The target was a bacterial pyridoxamine 5'-phosphate oxidase family protein: MTLKEYFTTTEGTAVLSTADREGNVNSAIYARPHVMDDGRLAFLMRERLSYANISSNPRAAYLFKENGPGYQGKRLILNKVDESDDQELVESLRRTSHGSKKGDDITRVVYFQVTKELPLVGSGE

The starting binder was a nanobody (VHH), numbered sequentially along its chain: QVQLVESGGGSVQPGESLRLSCQASGRGADFFMMAWYRQAPGKQRELVARISGVGFTKYGDSAWGRFTISRDNTRNTVYLQMTSLNVEDTAVYYCNGVGYRYSSGFEILQYWGRGTQVTVSS

A model of the two together, with the target as the first chain:
């Protein structure tokens, strides 16, 4: 099953972990990524701590736990490779029109390359 | 106290080049994003170029292909190399730095320099 098929058909809860260049870590809840045809992951990111971190350190980790009993899911090791602030693109990727609180924060599409794919629970790599 | 000081502006003829510099100083001047904006008389301030702490860039339409933004994190300095200047590039150019503070909550902090004039005329 490709990552695109996986995130299209599988629901769960996920955490995106980022760090500044000194290694100060932040973890935040993120929706499932949009998997691009070239294999990159796209996330909608507001201009908050996670975005500030990946602007100073492109490395991130995405932990996804599937709904249901047990510990099924994936860990993805990521590296930021591109971004876009094209608002038509942002809106085209938004899955819900949930009241966007207006937090005044700019929303961008941030693209990551998957450098490693690991099971949620496994060998401890 | 954070300060941004631009330099390198001046008057040049069409077709010539200029290099702008912006020195950031003070506690908290470790910005995750720095940028150059410009404002011509009677116009709104517009993005010229921005660069992240790790070198990802974006250029405004007016700058694409002619200007290059770069950043030296060890000197806390951002540069704008401008080539093939024309009269429409005449403007005040402003340095912008974006950081954050996380004390009682997350807060984006933006800082602006006073600007440096660039004039392109024959």
């Amino acid at each position: 099953m490709t990552l695109k098929e996986y995130f299209t058909t599988t629901e769960g809860t996920a955490v995106l972990s980022t760090a500044d260049r000194e290694g100060n870590v932040n973890s935040a809840i993120y929706a499932r990524p949009h998997v691009m045809d070239d294999g990159r992951l796209a996330f909608l990111m507001r201009e908050r701590l996670s975005y500030a971190n990946i602007s100073s350190n492109p490395r991130a980790a995405y932990l996804f736990k599937e709904n249901g009993p047990g510990y099924q899911g994936k860990r993805l090791i990521l590296n930021k490779v591109d971004e876009s602030d094209d608002q038509e693109l942002v809106e085209s990727l938004r899955r819900t029109s949930h009241g966007s609180k207006k937090g005044d924060d700019i929303t961008r599409v941030v693209y990551f390359q998957v450098t490693k794919e690991l099971p949620l629970v496994g060998s401890g790599e | 106290q954070v300060q941004l000081v631009e330099s390198g502006g001046g008057s040049v003829q069409p077709g010539e080049s200029l290099r702008l510099s912006c020195q950031a100083s003070g506690r908290g001047a470790d910005f995750f994003m720095m940028a150059w904006y410009r404002q011509a008389p009677g116009k709104q301030r517009e993005l010229v170029a921005r660069i992240s702490g790790v070198g990802f860039t974006k250029y405004g339409d007016s700058a694409w292909g002619r200007f290059t933004i770069s950043r030296d994190n060890t000197r806390n300095t951002v540069y704008l190399q401008m080539t093939s200047l024309n009269v429409e590039d005449t403007a005040v150019y402003y340095c912008n730095g974006v950081g954050y503070r996380y004390s009682s909550g997350f807060e984006i902090l933006q800082y602006w320099g006073r600007g440096t004039q660039v004039t392109v005329s024959s």

All structures and outcomes described here were computed, and none has been tested in the laboratory.

## Step 1: D30N

With D30N in CDR1, the binder ranked about level with its parent, the starting design. Aspartate had formed a salt bridge with R21 in a target loop, whereas the neutral asparagine made no lasting contact. The bridge therefore seemed to contribute little, as is common for charge pairs exposed to water. The substitution was not carried forward.

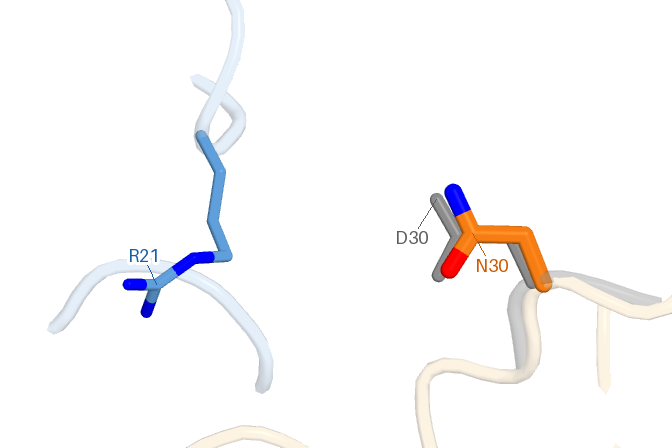
D30N beside target R21, with the old side chain in gray, the new one in orange and the target in blue. Only one of the repeated predictions is pictured each time, with dashes for its possible hydrogen bonds; the text follows the consensus of the predictions, so the two can differ.

## Step 2: F106V

The CDR3 substitution F106V came out far behind in the prediction. The phenylalanine ring had rested against target R48 and L49, and with valine the binder could not be placed reliably. A short, branched side chain probably could not cover the same surface, despite being nonpolar. F106 stayed.

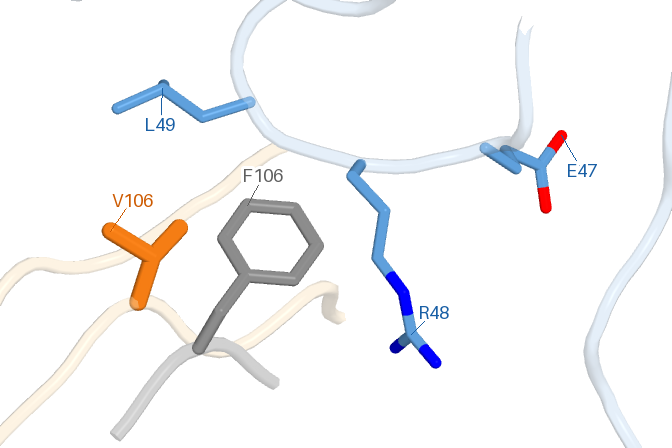
F106V with target E47, R48 and L49.

## Step 3: G53L

G53L, in CDR2, ranked higher and became the new parent. Glycine had offered only a backbone hydrogen bond to the backbone of target S55, a helix residue. Leucine kept that bond and also packed against target R21 and S56. The gain plausibly came from filling unused space without disturbing the main chain pairing.

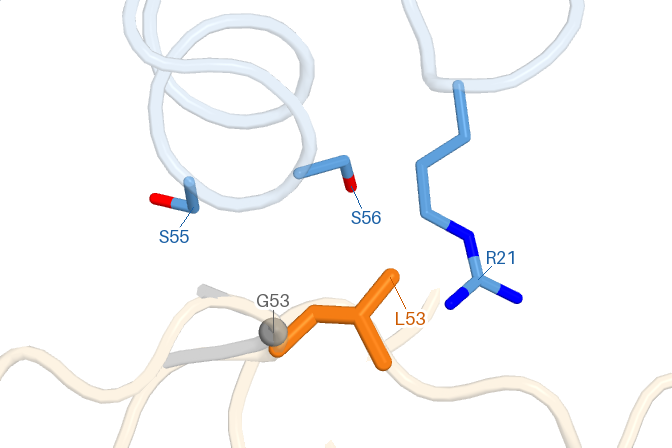
G53L with target R21, S55 and S56.

## Step 4: F32Y

Adding a hydroxyl in CDR1 through F32Y put the design ahead in the prediction. Like phenylalanine, tyrosine lay against Y51, A52 and S55 on the target helix, but it also formed a hydrogen bond to target E47. Binder I108 regained a contact with E47 seen in the starting design. The hydroxyl appeared to add a polar anchor at no cost in packing, and Y32 joined L53 in the parent.

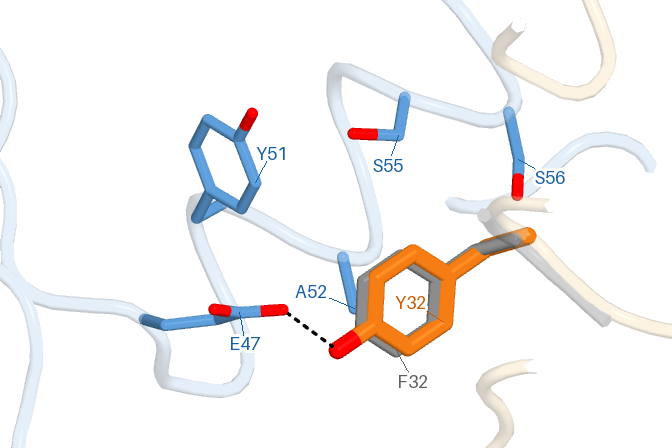
F32Y with target E47, Y51, A52, S55 and S56.

## Step 5: R50L

R50L, in CDR2, ranked far lower and was dropped. Arginine had formed salt bridges with target E83 and D85, although it also sat near the positive target R108. Leucine left the complex without a dependable arrangement. Pairing with the two carboxylates apparently mattered much more than relieving any repulsion.

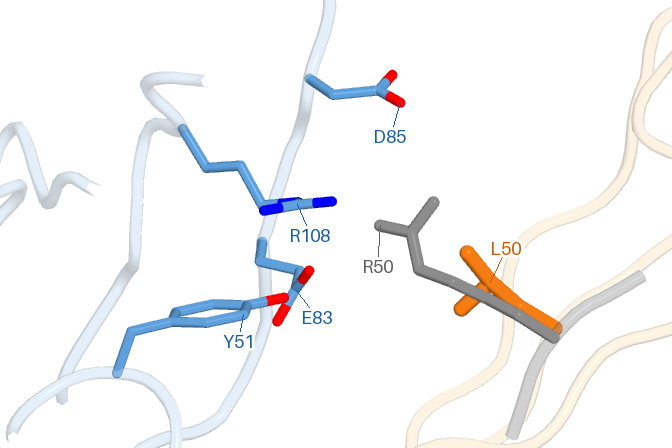
R50L with target Y51, E83, D85 and R108.

## Step 6: R50W

At the same position, R50W also fell far behind the parent. Tryptophan did lie against target E83, but both of arginine's salt bridges were gone. Bulk seemed a poor replacement for positive charge at this acidic patch, and R50 was retained.

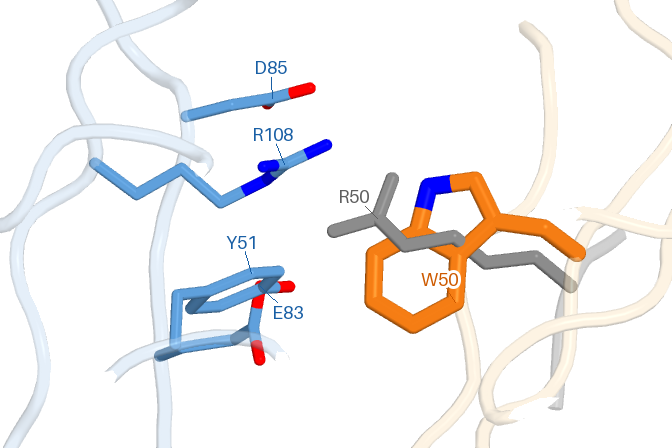
R50W with target Y51, E83, D85 and R108.

## Step 7: Y32H

The design carrying Y32H in CDR1 ranked far below the parent. Histidine lost the hydrogen bond to target E47 and only grazed target A52, S55 and S56. Nearby, binder M33 lost its packing on target Y51, while target S55 lost its contact with binder S52 and its backbone hydrogen bond with binder V54.

New contacts from binder Y100 to target E47 and from binder F106 to target A52 did not compensate. The larger tyrosine, which was kept, may have helped seat both CDR1 and CDR2 on the helix.

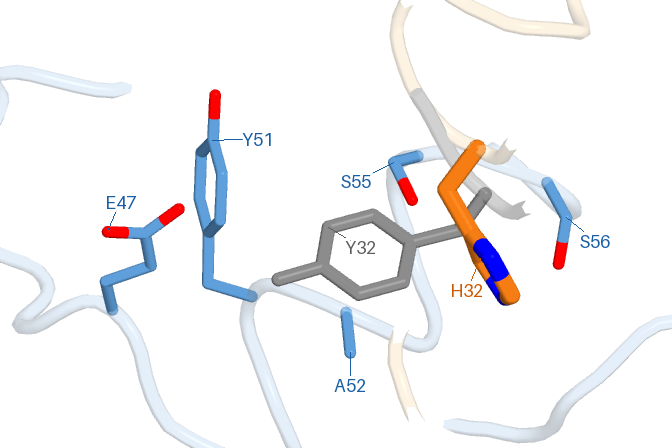
Y32H with target E47, Y51, A52, S55 and S56.

## Step 8: F56P

F56P, in CDR2, came out far behind and was discarded. Phenylalanine had spanned target P58 and the strand residues K80 and V81. Proline touched only target D82, and the salt bridge from binder D30 to target R21 also disappeared. Lost aromatic surface was a likely cause, though proline's restricted backbone may also have altered the loop.

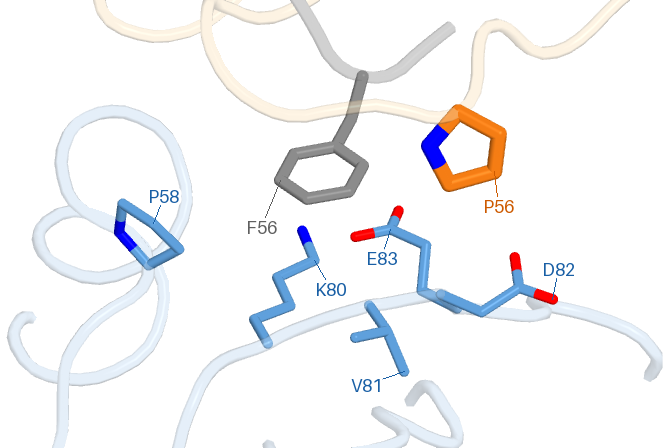
F56P with target P58, K80, V81, D82 and E83.

## Step 9: Y32H, R50K, S52T and I108V

Together, Y32H in CDR1, R50K and S52T in CDR2, and I108V in CDR3 ranked far lower. In the parent, Y32 and I108 had both met target E47, R50 had paired with target E83 and D85, and S52 had touched target S55. The variant had no reliable position on the target.

Y32H had been very costly alone and might have sufficed to explain this. The step thus left open whether lysine could stand in for arginine, and none of the substitutions was kept.

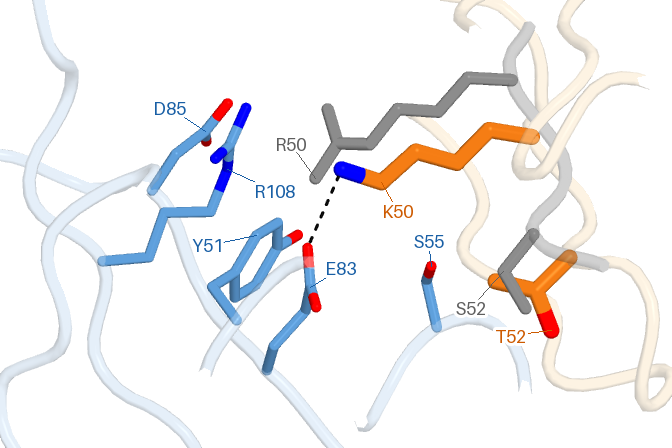
R50K and S52T with target Y51, S55, E83, D85 and R108.

## Step 10: A29S, L53E, G99S and S103T

Combining A29S in CDR1, L53E in CDR2, and G99S and S103T in CDR3 brought the design out ahead. Glutamate preserved the backbone bond to target S55 and the packing on target S56. It also replaced leucine's packing on target R21 with a salt bridge and added a hydrogen bond to S56. Elsewhere, binder Y102 came to rest on target L49.

Binder positions 29, 99 and 103 had no persistent target contact before or after. E53 offered the most visible explanation, but the others could have influenced loop shape, so credit could not be assigned. All four passed into the new parent.

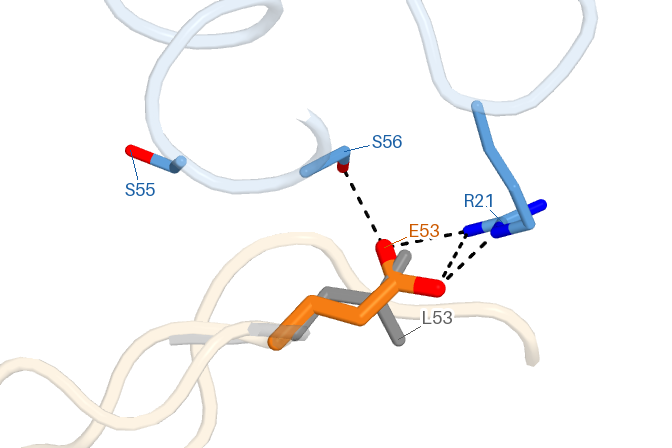
L53E with target R21, S55 and S56.

## Step 11: F106Y

F106Y, in CDR3, ranked far lower than this parent. Tyrosine still lay against target R48 and gained a hydrogen bond to it, but lost phenylalanine's contact with target L49. The same added hydroxyl had helped at binder position 32, where the packing survived. Here it may have drawn the ring away from a more valuable nonpolar contact, and F106 remained.

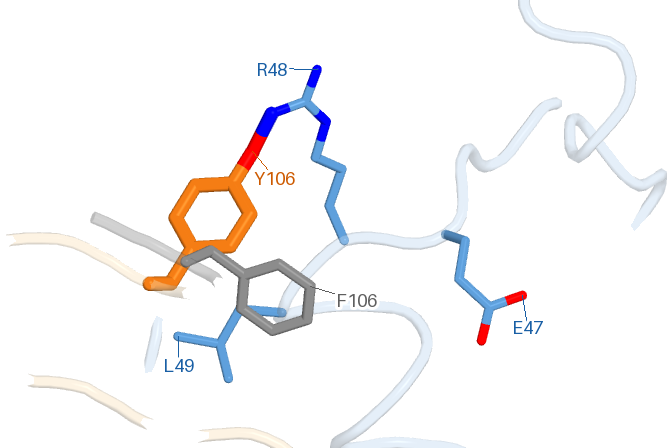
F106Y with target E47, R48 and L49.

## Step 12: R50H

The prediction placed R50H, in CDR2, far behind. The salt bridges to target E83 and D85 gave way to a complex that could not be modelled with confidence. Histidine is shorter than arginine and mostly uncharged at neutral pH, so this result, like those for leucine and tryptophan, suggested a need for a long, positive side chain. The parent was unchanged.

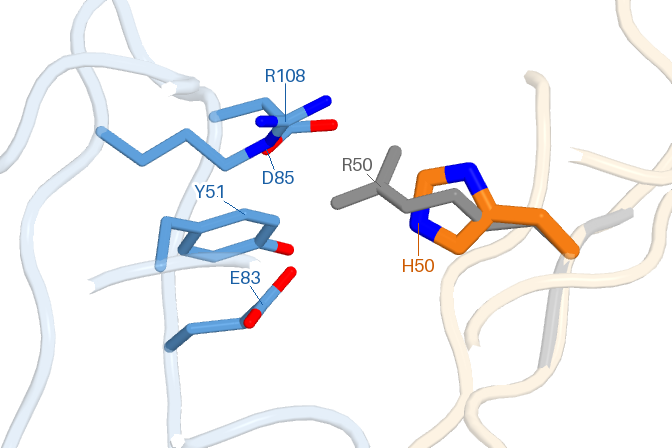
R50H, laid onto the parent's pose, with target Y51, E83, D85 and R108.

## Step 13: Y32M

With Y32M in CDR1, the binder ranked far lower, so Y32 stayed. Methionine merely brushed target S55 and S56 and made no hydrogen bond to target E47. As with histidine, binder M33 left target Y51 and binder V54 lost its backbone bond to S55. Binder Y100 also traded target L49 for E47. A flexible chain seemed no more able than a small ring to support the neighboring contacts.

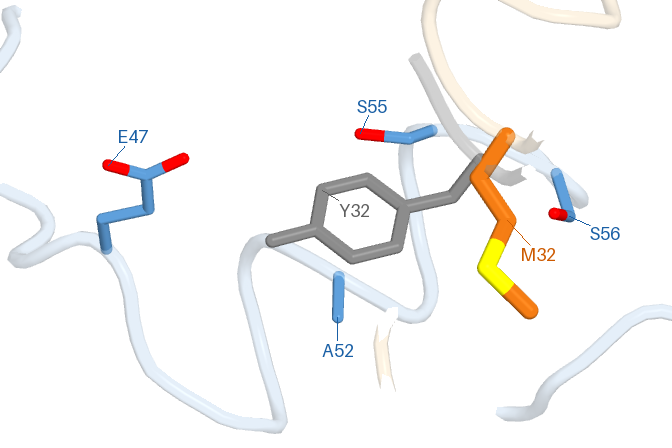
Y32M with target E47, A52, S55 and S56.

## Step 14: Y100D

Y100D, in CDR3, came out far behind and was set aside. Tyrosine had covered L49 and A52 on the target helix, while the aspartate variant yielded no trustworthy placement. A small, charged group was probably ill suited to this nonpolar patch, where it would have to shed water for little return.

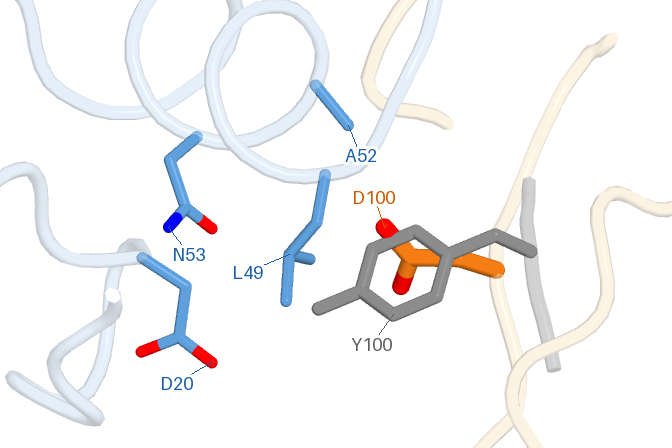
Y100D, laid onto the parent's pose, with target D20, L49, A52 and N53.

## Step 15: R50L, S52L, F106V and Q110M

A variant with R50L and S52L in CDR2 plus F106V and Q110M in CDR3 ranked far below the parent. It replaced the side chains that had met target E83 and D85, S55, and R48 and L49, along with binder Q110, which had made no stable contact. How it sat on the target was uncertain. R50L and F106V had each caused a large drop alone, so little could be learned about the other two. All were dropped.

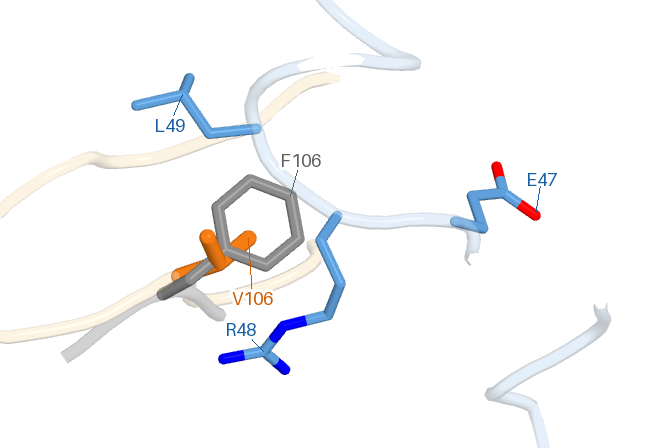
F106V, laid onto the parent's pose, with target E47, R48 and L49.

## Step 16: M33E

M33E, in CDR1, left the design far behind in the prediction. Methionine had packed against target Y51, whereas glutamate formed a salt bridge with target R21 and the binder shifted on the target. The new charge pair apparently came at the expense of the wider fit. M33 was kept.

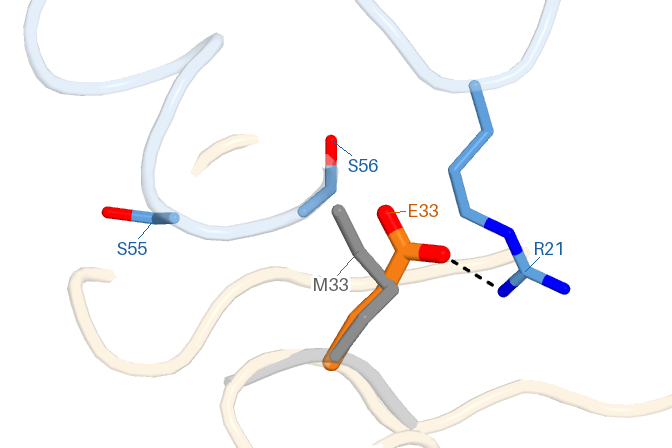
M33E with target R21, S55 and S56, with the parent laid onto the new pose.

## Step 17: E53Y

E53Y, in CDR2, ranked roughly even with the parent and was not adopted. Tyrosine exchanged the salt bridge to target R21 for a hydrogen bond and packing. It kept the backbone bond to target S55 and still touched target S56, though without hydrogen bonding to it. Binder K58 gained a salt bridge to target D85, while binder V54 lost contact with target P58. These gains and losses seemed to balance.

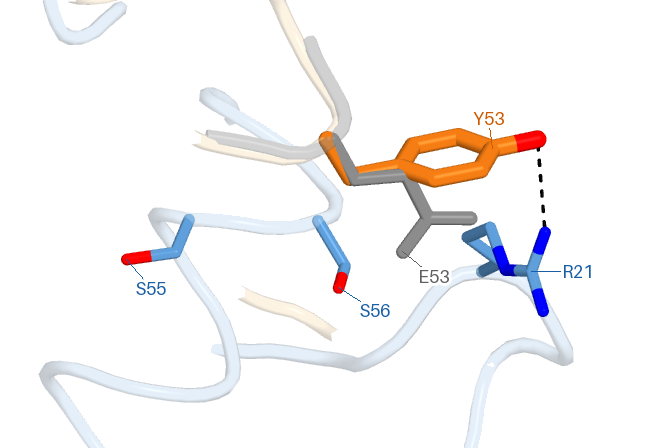
E53Y with target R21, S55 and S56.

## The final design and what the predictions favored

The best design came from step 10 and ranked far higher than the start, with a confidently predicted interface. It carried A29S, F32Y, G53E (by way of leucine), G99S and S103T.

Final sequence: QVQLVESGGGSVQPGESLRLSCQASGRGSDFYMMAWYRQAPGKQRELVARISEVGFTKYGDSAWGRFTISRDNTRNTVYLQMTSLNVEDTAVYYCNGVSYRYTSGFEILQYWGRGTQVTVSS

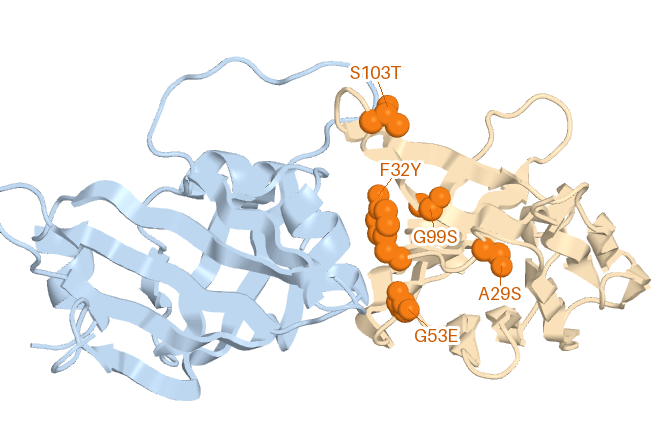
The final complex, with the target in pale blue, the binder in pale orange and side chains that differ from the start as orange spheres.

The predictions favored aromatic and nonpolar side chains around the target helix. Tyrosine suited binder position 32, where it lay on the helix and reached target E47, and methionine suited position 33, against target Y51. Binder Y100 and F106 covered the surface around target L49, while binder F56 rested on the target strand at K80 and V81.

In CDR2, they favored arginine at position 50, facing target E83 and D85, and a backbone at positions 53 and 54 that hydrogen bonded to target S55. Position 53 accepted varied side chains that reached target R21 and S56, including leucine, glutamate and tyrosine, and the charge at binder position 30 appeared dispensable.

The changes to avoid, by these predictions, were uncharged residues at binder position 50, histidine or methionine at 32, acidic residues at 33 or 100, proline at 56, and valine or tyrosine at 106. New polar contacts tended to be favored when the established packing on the target helix was preserved.